Biochemist: The target is queuine tRNA-ribosyltransferase from an Oscillospiraceae bacterium, possibly just one domain of it. The binder is an antibody Fv with a heavy chain (HC) and a light chain (LC), and numbering runs sequentially along each chain.
Target sequence: MPSRNARHGNLFTWNGIMNIMNAKYEKDPEPIDRHCGCPTCRSFSRAYIRHLFKAKEMLAMRLCVLHNLYFYNELMAKIRESIQNDSFDIFMESNVYRLGERI
Starting Fv: VH: QVQLQESGPGLVKPSETLSLTCTVSGYGFFFGLSWNWIRQPFGKGLEWMGYIDDDGDTYFNPSLKNRVTISRDTSKNQFSLKLSSVTAADTAVYYCARSLLDDAFDYWGQGTTVTVSS VL: DIQMTQSPSSLSASVGDRVTITCRASQDIFGFLNWYQQKPGKAPKLLIYYTEFLQSGVPSRFSGSGSGTDYTFTISSLQPEDIATYFCQQSWDDPLTFGGGTKLEIK

Predicted structure:
């Protein structure tokens, strides 16, 4: 699992798994995920977090941990809701294949 | 909501293979999760043994010298531990535990005691 | 392997006391340090992850801090139900390793 660890810049999003170290994020002003309500997404851009990683700032790793844990808890809540609403299969097919893809 | 439960024999003879299964209730093998085996000899500390992740990839503690195999059966929401060539030093409480990307173990089973004795 | 040195190995304190337990890592672990409580006969329970963040349902009297190689776990006002052994665990590098534990007793 080292390649999926937050300490290596791997981040979950509703569009798939991103690695913040990718050069395409160098000047990206968007949050990690615009649908995410975590403190990291509310306050910091992809570009800023990438900069912190390149500078080896502990804050970068902390922000990524906060985001990934928030995202996962939110995903589990949505899964529970889909089971309660008898829509689990539809939810998984509509969303989950995309979430596991690297972007 | 997530519950983990270890099962398997509590007594294993020396040189044989210890085999345990962890049954996961609630939502099981999902991307980003790792499923771990951790043991604790009586009165001693905790030793991480290894994990299997959502892709089926495994990582093992090198201190166990390739004696460990971890596998999963997603149709049964189970993952299993095999520890070969056991000795009395392998007597311990064995726990299964879940972790997310950051490797904090947020859900644990209750533990099962395995004694290695003739 | 990253060695985790936890101290003290045991301590006794009175209800209401401030309790401090420390862990030292053999190398920088960049805040990837978790704390667990283990009551007799029970599995460990995650209290604090990533140095300082409380797991859901954990009382606010528990806290964590630290950086680099030195990490601290604090109970601000010890309660009778806090009798347990406490473990730190680093999650920076494999193999994942635990401190030796601190047995906390109440006088």
């Amino acid at each position: 699992m080292p390649s999926r660890n937050a300490r290596h810049g791997n981040l979950f999003t509703w569009n798939g798994i991103m690695n913040i170290m990718n050069a395409k994020y160098e000047k990206d002003p968007e949050p990690i995920d615009r649908h995410c309500g975590c403190p990291t997404c509310r306050s910091f851009s992809r570009a800023y977090i990438r900069h912190l990683f390149k500078a080896k700032e502990m804050l970068a790793m902390r922000l990524c941990v906060l985001h990934n844990l928030y995202f996962y808890n939110e995903l589990m809540a949505k899964i529970r809701e889909s089971i309660q609403n008898d829509s689990f299969d539809i939810f998984m097919e509509s969303n989950v294949y995309r979430l596991g893809e690297r972007i | 909501q997530v519950q983990l439960q270890e099962s398997g024999p509590g007594l294993v003879k020396p040189s044989e293979t210890l085999s345990l299964t962890c049954t996961v209730s609630g939502y099981g093998f999902f991307f980003g999760l790792s499923w771990n085996w951790i043991r604790q000899p009586f009165g001693k500390g905790l030793e991480w043994m290894g994990y299997i992740d959502d892709d089926g990839d495994t990582y093992f503690n090198p201190s166990l010298k390739n004696r460990v195999t971890i596998s999963r059966d997603t149709s049964k929401n189970q993952f299993s531990l095999k520890l070969s060539s056991v000795t009395a030093a392998d007597t311990a409480v064995y726990y299964c535990a879940r972790s997310l990307l950051d490797d904090a173990f947020d859900y644990w089973g209750q533990g099962t005691t395995v004694t290695v004795s003739s | 392997d990253i060695q985790m040195t936890q101290s003290p190995s045991s301590l006794s304190a009175s209800v209401g006391d401030r309790v401090t337990i420390t862990c030292r890592a053999s190398q920088d672990i960049f805040g990837f340090l978790n704390w667990y409580q283990q009551k007799p006969g029970k599995a460990p329970k995650l209290l604090i992850y990533y140095t300082e963040f409380l797991q859901s349902g954990v009382p606010s009297r528990f806290s964590g801090s630290g950086s680099g190689t030195d990490y601290t776990f604090t109970i601000s006002s010890l309660q009778p139900e806090d009798i347990a052994t406490y473990f730190c665990q680093q999650s920076w590098d494999d193999p994942l390793t635990f401190g030796g534990g601190t047995k906390l007793e109440i006088k």
What does the site look like?

Structural biologist: It is mostly helical and largely nonpolar: the target's Leu66, Leu69, Tyr72, Leu75, Met76, Ile79, Met92, Val96 and Leu99 contribute, with Phe12 nearby. Arginines add positive charge: Arg4 and Arg7 in loops, Arg62 on a helix. In the starting model, HC Tyr27, Phe30 and Phe31 cover nonpolar helix residues, HC Asp54 and Asp55 pair with the target's Arg4, and LC Glu52 pairs with its Arg62. Both the structures and the changes in binding discussed here are computer predictions, not measurements.

Biochemist: Take the starting Fv as the reference. The first candidate is HC Phe30→Ser, in CDR-H1. The phenylalanine packs against the target's Met76, Ile79 and Met92. What happens?

Structural biologist: The modelled interface deteriorates, so the reference keeps Phe30. The model does not place the serine with confidence. Serine is small and polar, probably a poor substitute on a nonpolar patch.

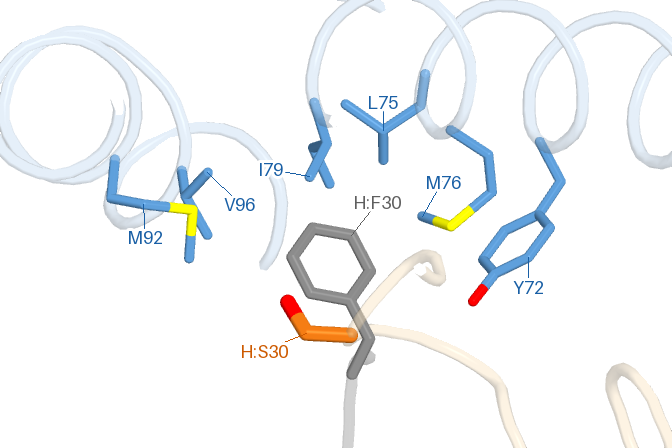
HC Phe30→Ser laid onto the earlier pose, old side chain gray and new one orange, near the target's Met76, Ile79 and Met92 in blue. Dashes in these pictures mark polar contacts in a single prediction; some don't hold up in repeat predictions, and the text doesn't count them.

Biochemist: Next, HC Tyr27→Arg/HC Leu33→Phe/LC Phe30→Leu. HC Tyr27 packs on the target's Ile79 and Phe88, HC Leu33 on its Tyr72, and LC Phe30 grazes Met58 and Met61.

Structural biologist: The predicted effect is negative, and none of the three is kept. Their new positions are uncertain. Arginine's charge may suit the nonpolar surroundings of HC position 27 badly, but the substitutions cannot be separated.

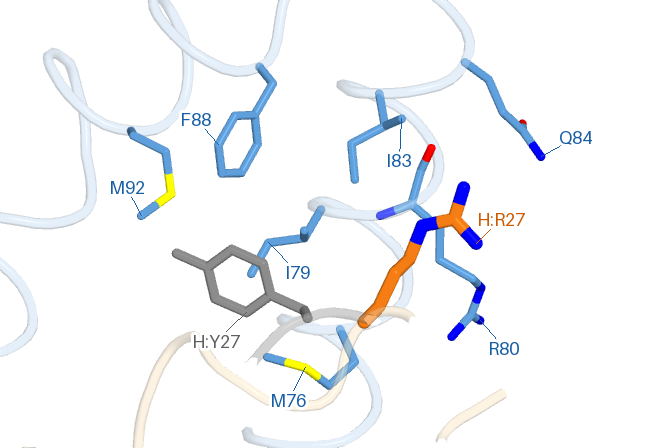
HC Tyr27→Arg laid onto the earlier pose, near the target's Ile79, Ile83 and Phe88.

Biochemist: Then HC Phe30→Lys/LC Tyr50→Asp/LC Trp92→Glu. HC Phe30 sits on that same methionine and isoleucine patch. LC Tyr50 hydrogen-bonds to the backbone of the target's Arg62 and packs on Arg62 and Val65. LC Trp92 packs on Arg7 and Met61, and its backbone hydrogen-bonds to Arg7.

Structural biologist: Predicted affinity decreases, and the reference stands. No replacement has a reliable position. Three nonpolar or aromatic side chains become charged, which probably costs packing, though the shares are unknown.

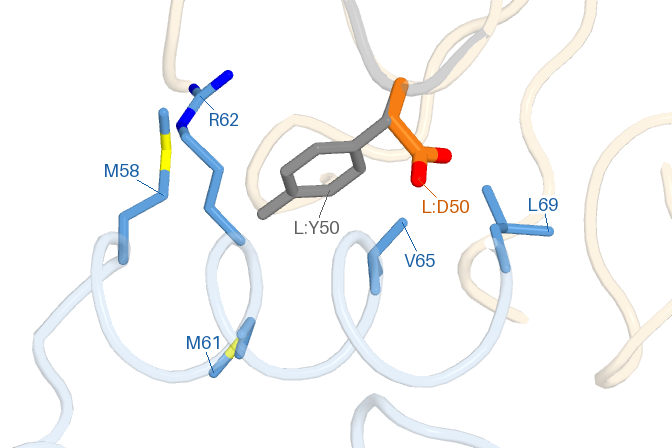
LC Tyr50→Asp laid onto the earlier pose, near the target's Arg62 and Val65.

Biochemist: The next candidate is HC Phe30→Ile/HC Gly32→Leu/LC Thr51→Ile. HC Gly32 only brushes the target's Arg4 and Phe12, and LC Thr51 has no steady contact.

Structural biologist: The modelled interface improves, and all three substitutions enter the reference. HC Leu32 now packs on the target's Phe12, while HC Ile30 touches Met76 and Ile79 only lightly and LC Ile51 skims Met58. LC Ser67 gains packing on Met58; HC Tyr59 loses Pro2. Added nonpolar surface may help, but no single substitution earns the credit.

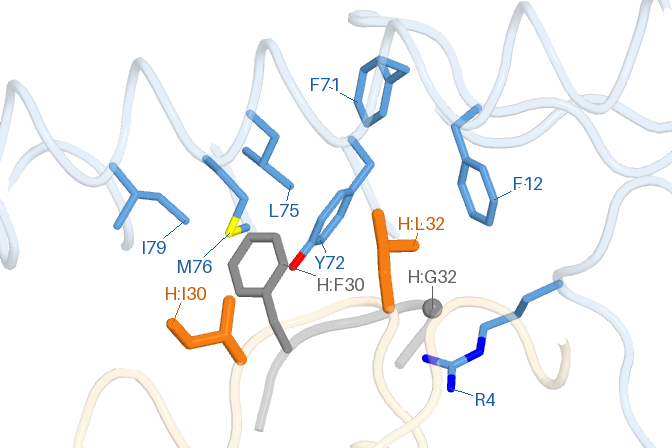
HC Phe30→Ile/HC Gly32→Leu near the target's Phe12, Met76 and Ile79.

Biochemist: On that background, HC Asp53→Phe/HC Tyr59→Met/HC Asp102→Asn. HC Asp53 lacks a steady contact, HC Tyr59 packs on the target's Met1, and HC Asp102 lightly touches Asn5.

Structural biologist: There is a predicted loss, so these are dropped. HC Phe53 does pack on the target's Arg4, and HC Asn102 brushes Ser3, Asn5 and Arg7, but HC Met59 has no steady contact. Removing two negative charges near target arginines may contribute.

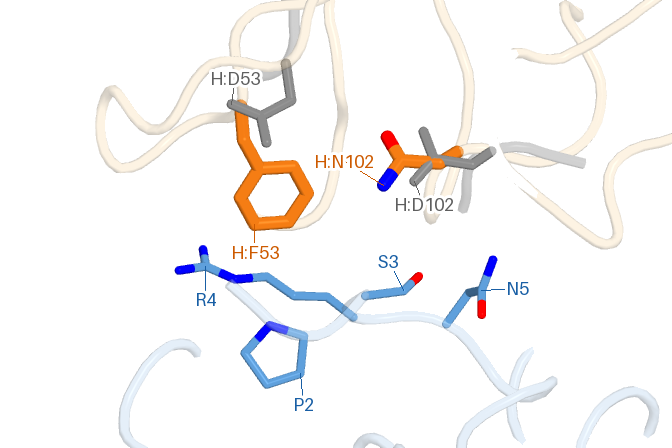
HC Asp53→Phe/HC Asp102→Asn near the target's Arg4 and Asn5.

Biochemist: And LC Ile51→Val/LC Phe53→Asp/LC Asp93→Glu? LC Ile51 skims the target's Met58, LC Phe53 packs on Leu66, and LC Asp93 lightly touches Arg7.

Structural biologist: The modelled interface deteriorates sharply; the reference is unchanged. None of the new side chains is placed confidently. A charged aspartate probably cannot replace phenylalanine's packing on Leu66, though the trio was changed together.

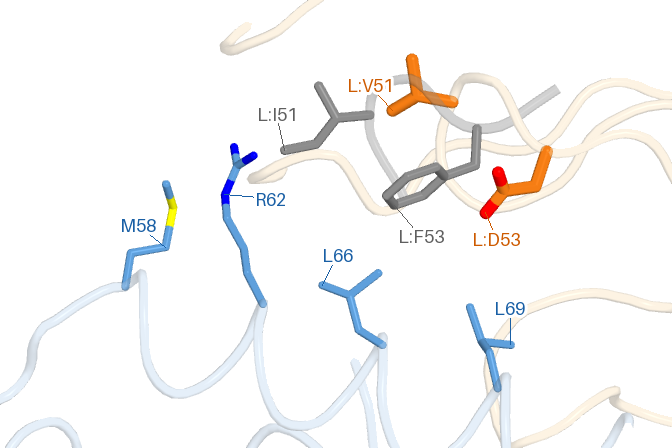
LC Ile51→Val/LC Phe53→Asp near the target's Met58 and Leu66.

Biochemist: Now HC Phe31→Val/LC Tyr50→Asp/LC Asp94→Tyr. HC Phe31 packs on the target's Leu75 and Leu99, LC Tyr50 holds Arg62 and Val65 as before, and LC Asp94 forms a salt bridge with Arg7.

Structural biologist: A large predicted loss, and nothing is carried forward. The new contacts are unresolved. Tyrosine cannot replace aspartate's negative charge opposite Arg7, which is one plausible cost among three changes.

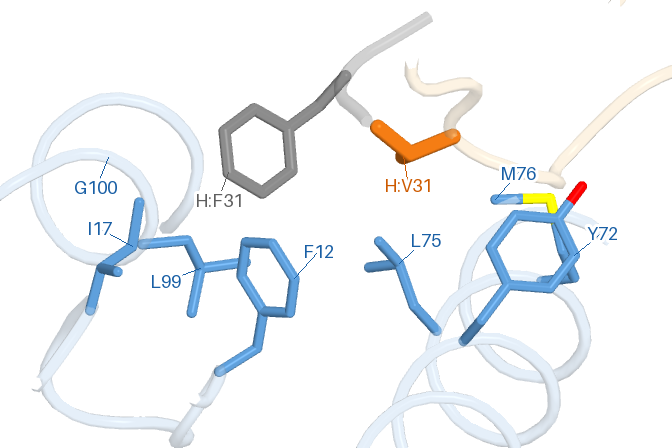
HC Phe31→Val laid onto the earlier pose, near the target's Leu75 and Leu99.

Biochemist: Next comes HC Tyr51→Trp/LC Ser91→His/LC Asp93→Ala. HC Tyr51 brushes the target's Met1, the backbone of LC Ser91 hydrogen-bonds to Arg7, and LC Asp93 sits lightly against Arg7.

Structural biologist: Predicted affinity decreases greatly, leaving the reference as it was. With no confident placement for the replacements, the contacts do not explain so large a drop. Loss of the negative charge at LC position 93 may play a part.

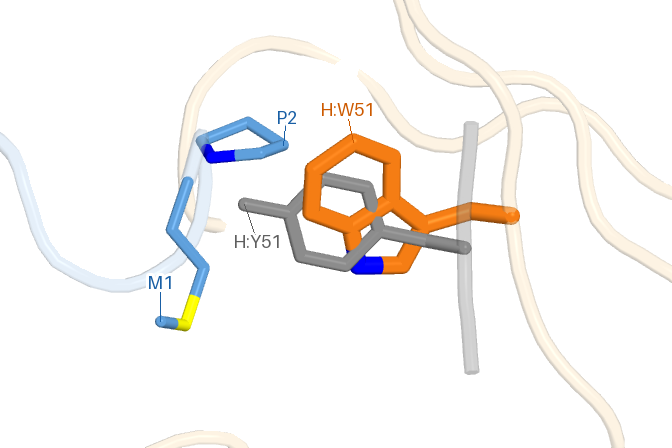
HC Tyr51→Trp near the target's Met1 and Pro2.

Biochemist: What about HC Phe31→Leu/LC Tyr49→Phe/LC Asp94→Glu? The old residues pack on the target's Leu75 and Leu99, pack on Leu69, and pair with Arg7, respectively.

Structural biologist: The modelled interface is essentially unchanged, and the reference keeps its original residues. HC Leu31 shifts its packing to Val96, LC Phe49 stays on Leu69, and LC Glu94 retains the salt bridge. Each swap broadly preserves polarity or charge, which may explain the neutral result.

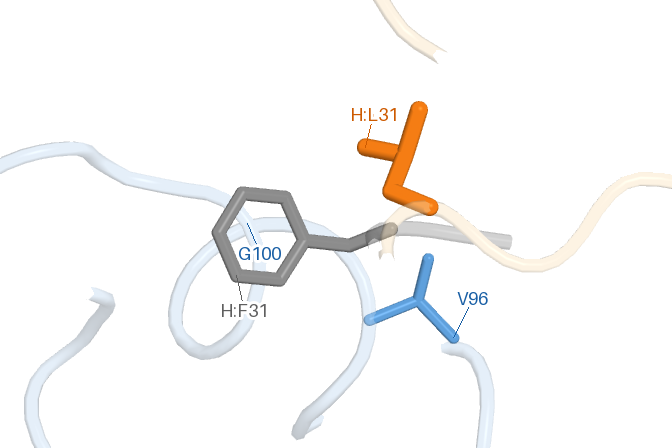
HC Phe31→Leu, with the old binder laid onto the new pose, near the target's Val96 and Gly100.

Biochemist: A single substitution now: LC Gly31→Ile, in CDR-L1, where the glycine just reaches the target's Met58.

Structural biologist: The predicted effect is negative, so Gly31 remains. Yet the isoleucine packs on Met61, Arg62 and Val65, HC Asp57 gains Met1, and LC Tyr50 gains Leu69. Against that, LC Phe32 loses Val65 and LC Tyr50 loses its packing on Arg62. The added bulk may disturb neighbouring aromatics.

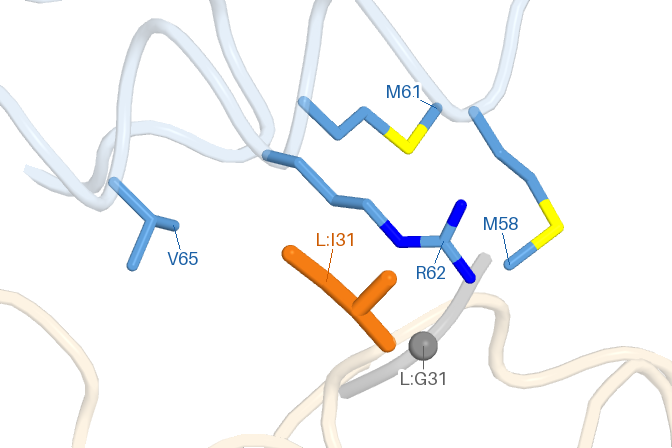
LC Gly31→Ile near the target's Met58, Met61, Arg62 and Val65.

Biochemist: Another alone: HC Arg98→Ser, in CDR-H3. The arginine hydrogen-bonds to the target's Tyr72.

Structural biologist: The modelled interface deteriorates severely, and Arg98 stays. The serine has no dependable position. It is much shorter and uncharged, so it probably cannot replace the arginine's interaction.

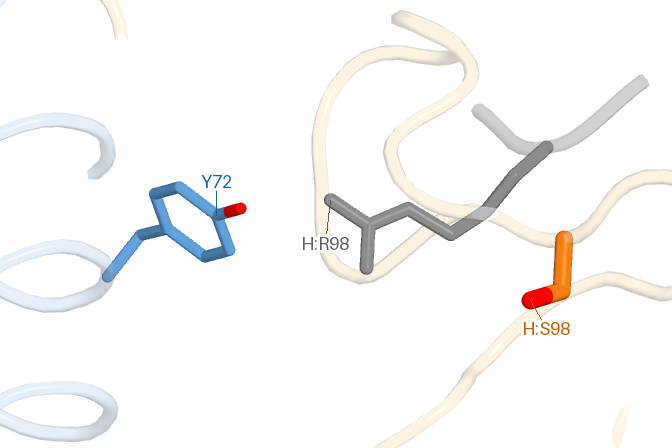
HC Arg98→Ser near the target's Tyr72.

Biochemist: Then HC Leu100→Phe/LC Gly31→Leu/LC Phe53→Asp. HC Leu100 packs on the target's Tyr72, LC Gly31 grazes Met58, and LC Phe53 covers Leu66.

Structural biologist: Again a large predicted loss, with all three rejected. The model resolves none of the new contacts. Putting a charge where LC Phe53 met a leucine is a likely cost, but the others could matter too.

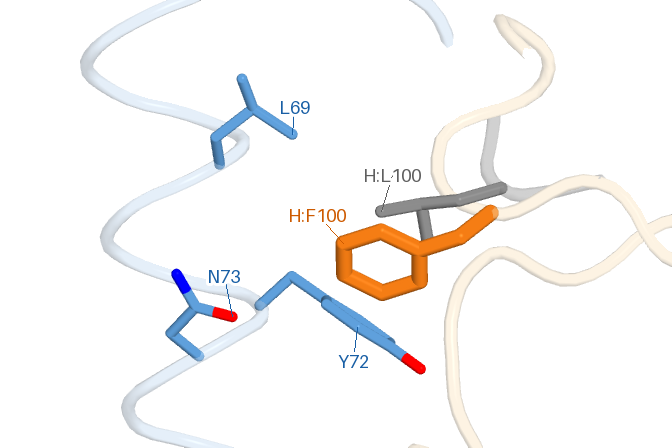
HC Leu100→Phe laid onto the earlier pose, near the target's Tyr72 and Leu69.

Biochemist: Consider LC Tyr50→Asn/LC Ile51→Val/LC Phe53→Leu, all in CDR-L2. They start from contacts with the target's Arg62 and Val65, Met58, and Leu66, respectively.

Structural biologist: Predicted affinity falls steeply, and the reference is retained. The replacements are not confidently positioned. Two aromatic rings disappear, which may weaken packing, but the individual effects remain unknown.

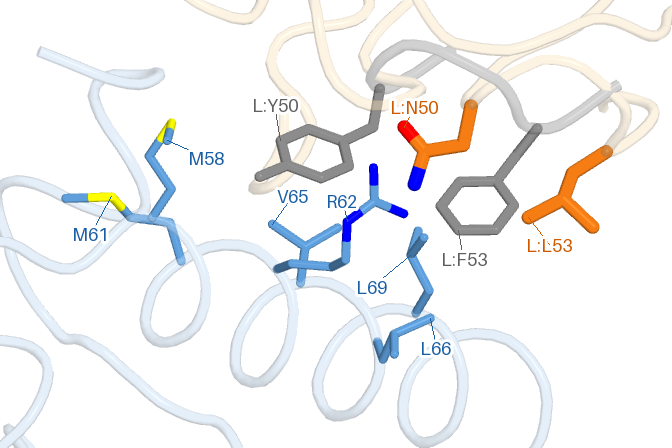
LC Tyr50→Asn/LC Phe53→Leu near the target's Arg62, Val65 and Leu66.

Biochemist: Now LC Glu52→Asp by itself. The glutamate forms a salt bridge with the target's Arg62.

Structural biologist: The modelled interface improves, and LC Asp52 joins the reference. The salt bridge survives, LC Phe53 gains packing on Arg62 and Val65, and LC Phe30 loses Met61. The shorter acid keeps the charge and may let its neighbour pack better.

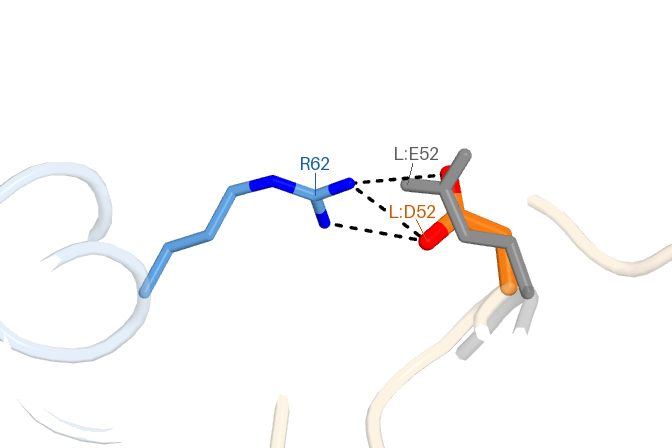
LC Glu52→Asp near the target's Arg62.

Biochemist: On top of that, HC Asp57→Val/LC Ser91→Trp/LC Asp93→Glu. HC Asp57 has no steady contact, while LC Ser91 and Asp93 lightly touch the target's Arg7.

Structural biologist: A predicted gain, and the reference takes up all three. LC Trp91 packs on Asn5 and its backbone hydrogen-bonds to Arg7; HC Val57 skims Met1, and LC Glu93 still brushes Arg7. Elsewhere, HC Phe31 gains Met92, HC Asp106 hydrogen-bonds to Tyr72, and LC Phe30 regains Met61, while HC Leu101 loses Asn68. Tryptophan's larger surface may help, but its share is not isolated.

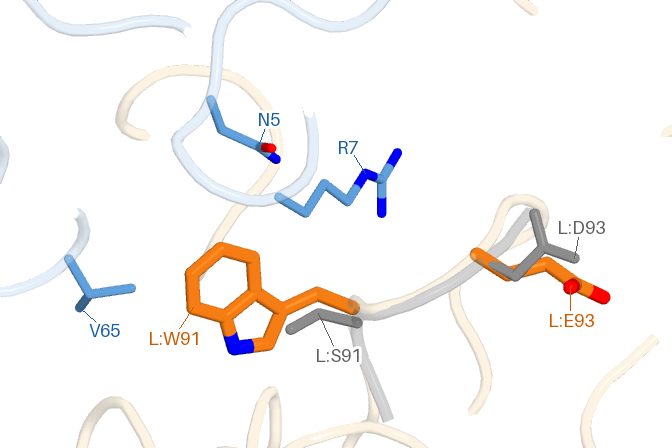
LC Ser91→Trp/LC Asp93→Glu near the target's Asn5 and Arg7.

Biochemist: Next, HC Phe31→Ile/HC Asp54→Tyr/LC Gly31→Ile. HC Phe31 now packs on the target's Leu75, Met92, Val96 and Leu99; HC Asp54 has no steady contact, and LC Gly31 grazes Met58.

Structural biologist: The predicted effect is strongly negative, so all three are discarded. HC Ile31 keeps only Val96 and Leu99, HC Tyr54 brushes Ile17 and Gly100, and LC Ile31 barely meets Arg62. LC Tyr49 loses Val65, and LC Phe53 loses Arg62 and Val65. Isoleucine's smaller, non-aromatic side chain may cover less of the helical patch.

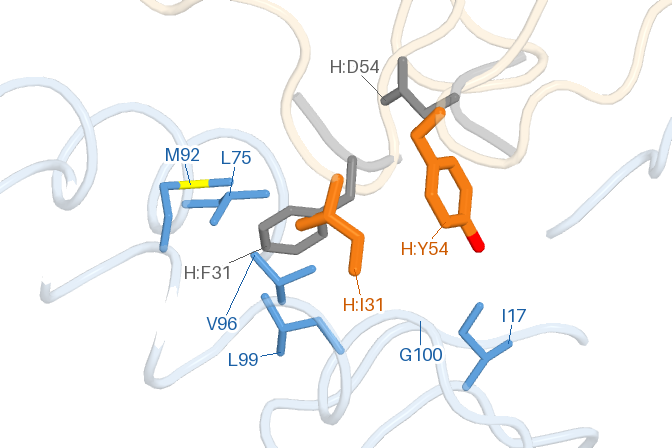
HC Phe31→Ile/HC Asp54→Tyr near the target's Leu75, Met92, Val96 and Leu99.

Biochemist: And LC Phe30→Gly/LC Gly31→Ile/LC Trp91→Ser? LC Phe30 packs on the target's Met61, LC Gly31 grazes Met58, and LC Trp91 packs on Asn5 with its backbone bonded to Arg7.

Structural biologist: The modelled interface deteriorates markedly; the reference does not change. LC Ile31 packs on Met58, Met61, Arg62 and Val65, and LC Ser91 keeps the backbone bond, but LC Gly30 hardly meets Met61. HC Phe31 trades Leu75 and Met92 for Phe12 and Gly100, HC Asp54 pairs with Arg4, and HC Asp106 loses Tyr72. Losing two large aromatic side chains is a plausible cause.

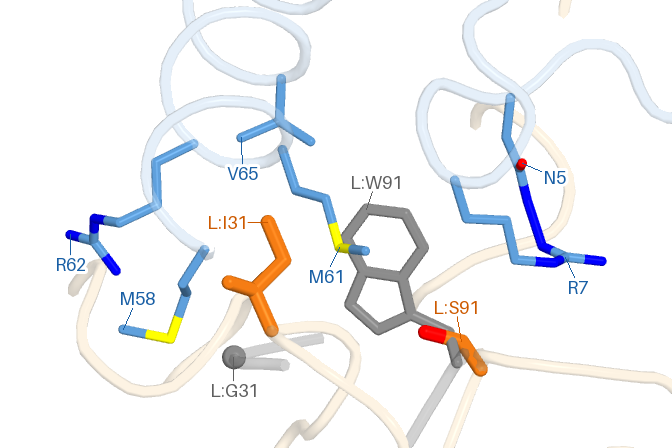
LC Gly31→Ile/LC Trp91→Ser near the target's Asn5, Arg7, Met61 and Val65.

Biochemist: Finally, LC Tyr50→Leu alone. The tyrosine packs on the target's Arg62 and Val65.

Structural biologist: Predicted affinity decreases greatly, and Tyr50 stays. Leucine retains both packing contacts and its backbone hydrogen-bonds to Arg62; HC Asp54 also pairs with Arg4. However, HC Ile30 loses Met92, and HC Phe31 loses Met92 and Val96. The local contacts do not explain the size of the loss, though the missing aromatic ring may matter.

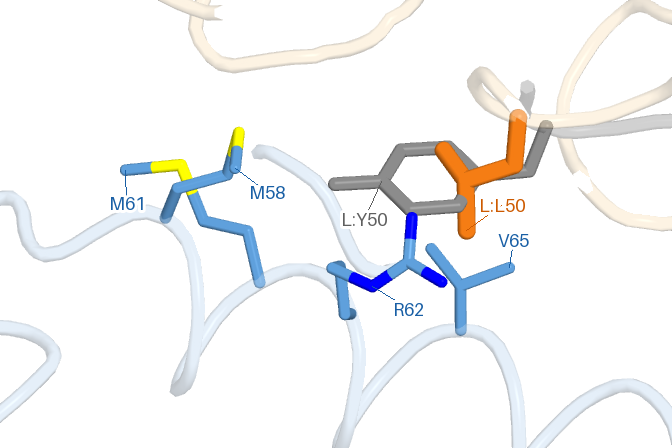
LC Tyr50→Leu near the target's Arg62 and Val65.

Biochemist: Which design is best overall, then?

Structural biologist: The last reference, with HC Phe30→Ile/HC Gly32→Leu/HC Asp57→Val and LC Thr51→Ile/LC Glu52→Asp/LC Ser91→Trp/LC Asp93→Glu. Its predicted affinity is far better than the starting Fv's, with moderate confidence in the modelled interface.
Final Fv: VH: QVQLQESGPGLVKPSETLSLTCTVSGYGFIFLLSWNWIRQPFGKGLEWMGYIDDDGVTYFNPSLKNRVTISRDTSKNQFSLKLSSVTAADTAVYYCARSLLDDAFDYWGQGTTVTVSS VL: DIQMTQSPSSLSASVGDRVTITCRASQDIFGFLNWYQQKPGKAPKLLIYYIDFLQSGVPSRFSGSGSGTDYTFTISSLQPEDIATYFCQQWWEDPLTFGGGTKLEIK

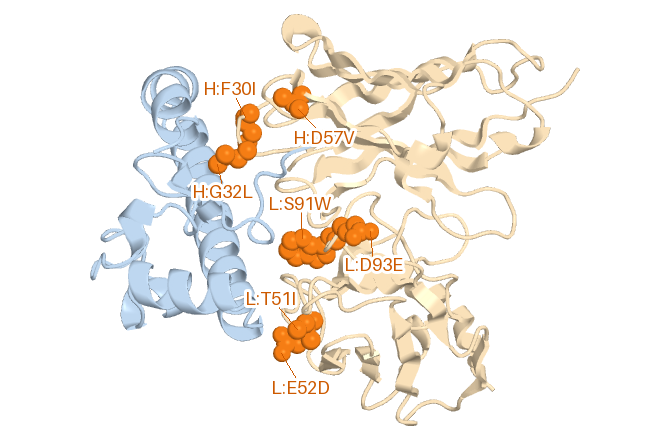
The whole final complex, target pale blue and binder pale orange, with side chains that differ from the start as orange spheres.

Biochemist: So what does this target want from a binder?

Structural biologist: The predictions favor nonpolar side chains from CDR-H1 over the helices. At HC position 30, serine alone is unfavorable, while isoleucine belongs to an improved set. HC position 31 favors phenylalanine; leucine appears in a neutral set, valine and isoleucine in much poorer ones. HC Leu32 reaches Phe12, but its own contribution is untested. In CDR-H3, the clearest advice is to keep HC Arg98 against Tyr72.

On the light chain, keep Tyr50, since even leucine alone brings a large predicted loss. Phe53 also looks worth keeping, though its replacements were always tested in groups. Position 52 favors a short acid opposite Arg62, and position 94 probably needs an acid opposite Arg7. Trp91 is promising but not isolated. Leave Gly31 small: isoleucine alone is unfavorable despite its extra contacts. Above all, avoid putting charge or small polar groups where nonpolar packing is needed, and do not assume that more contacts mean better predicted binding.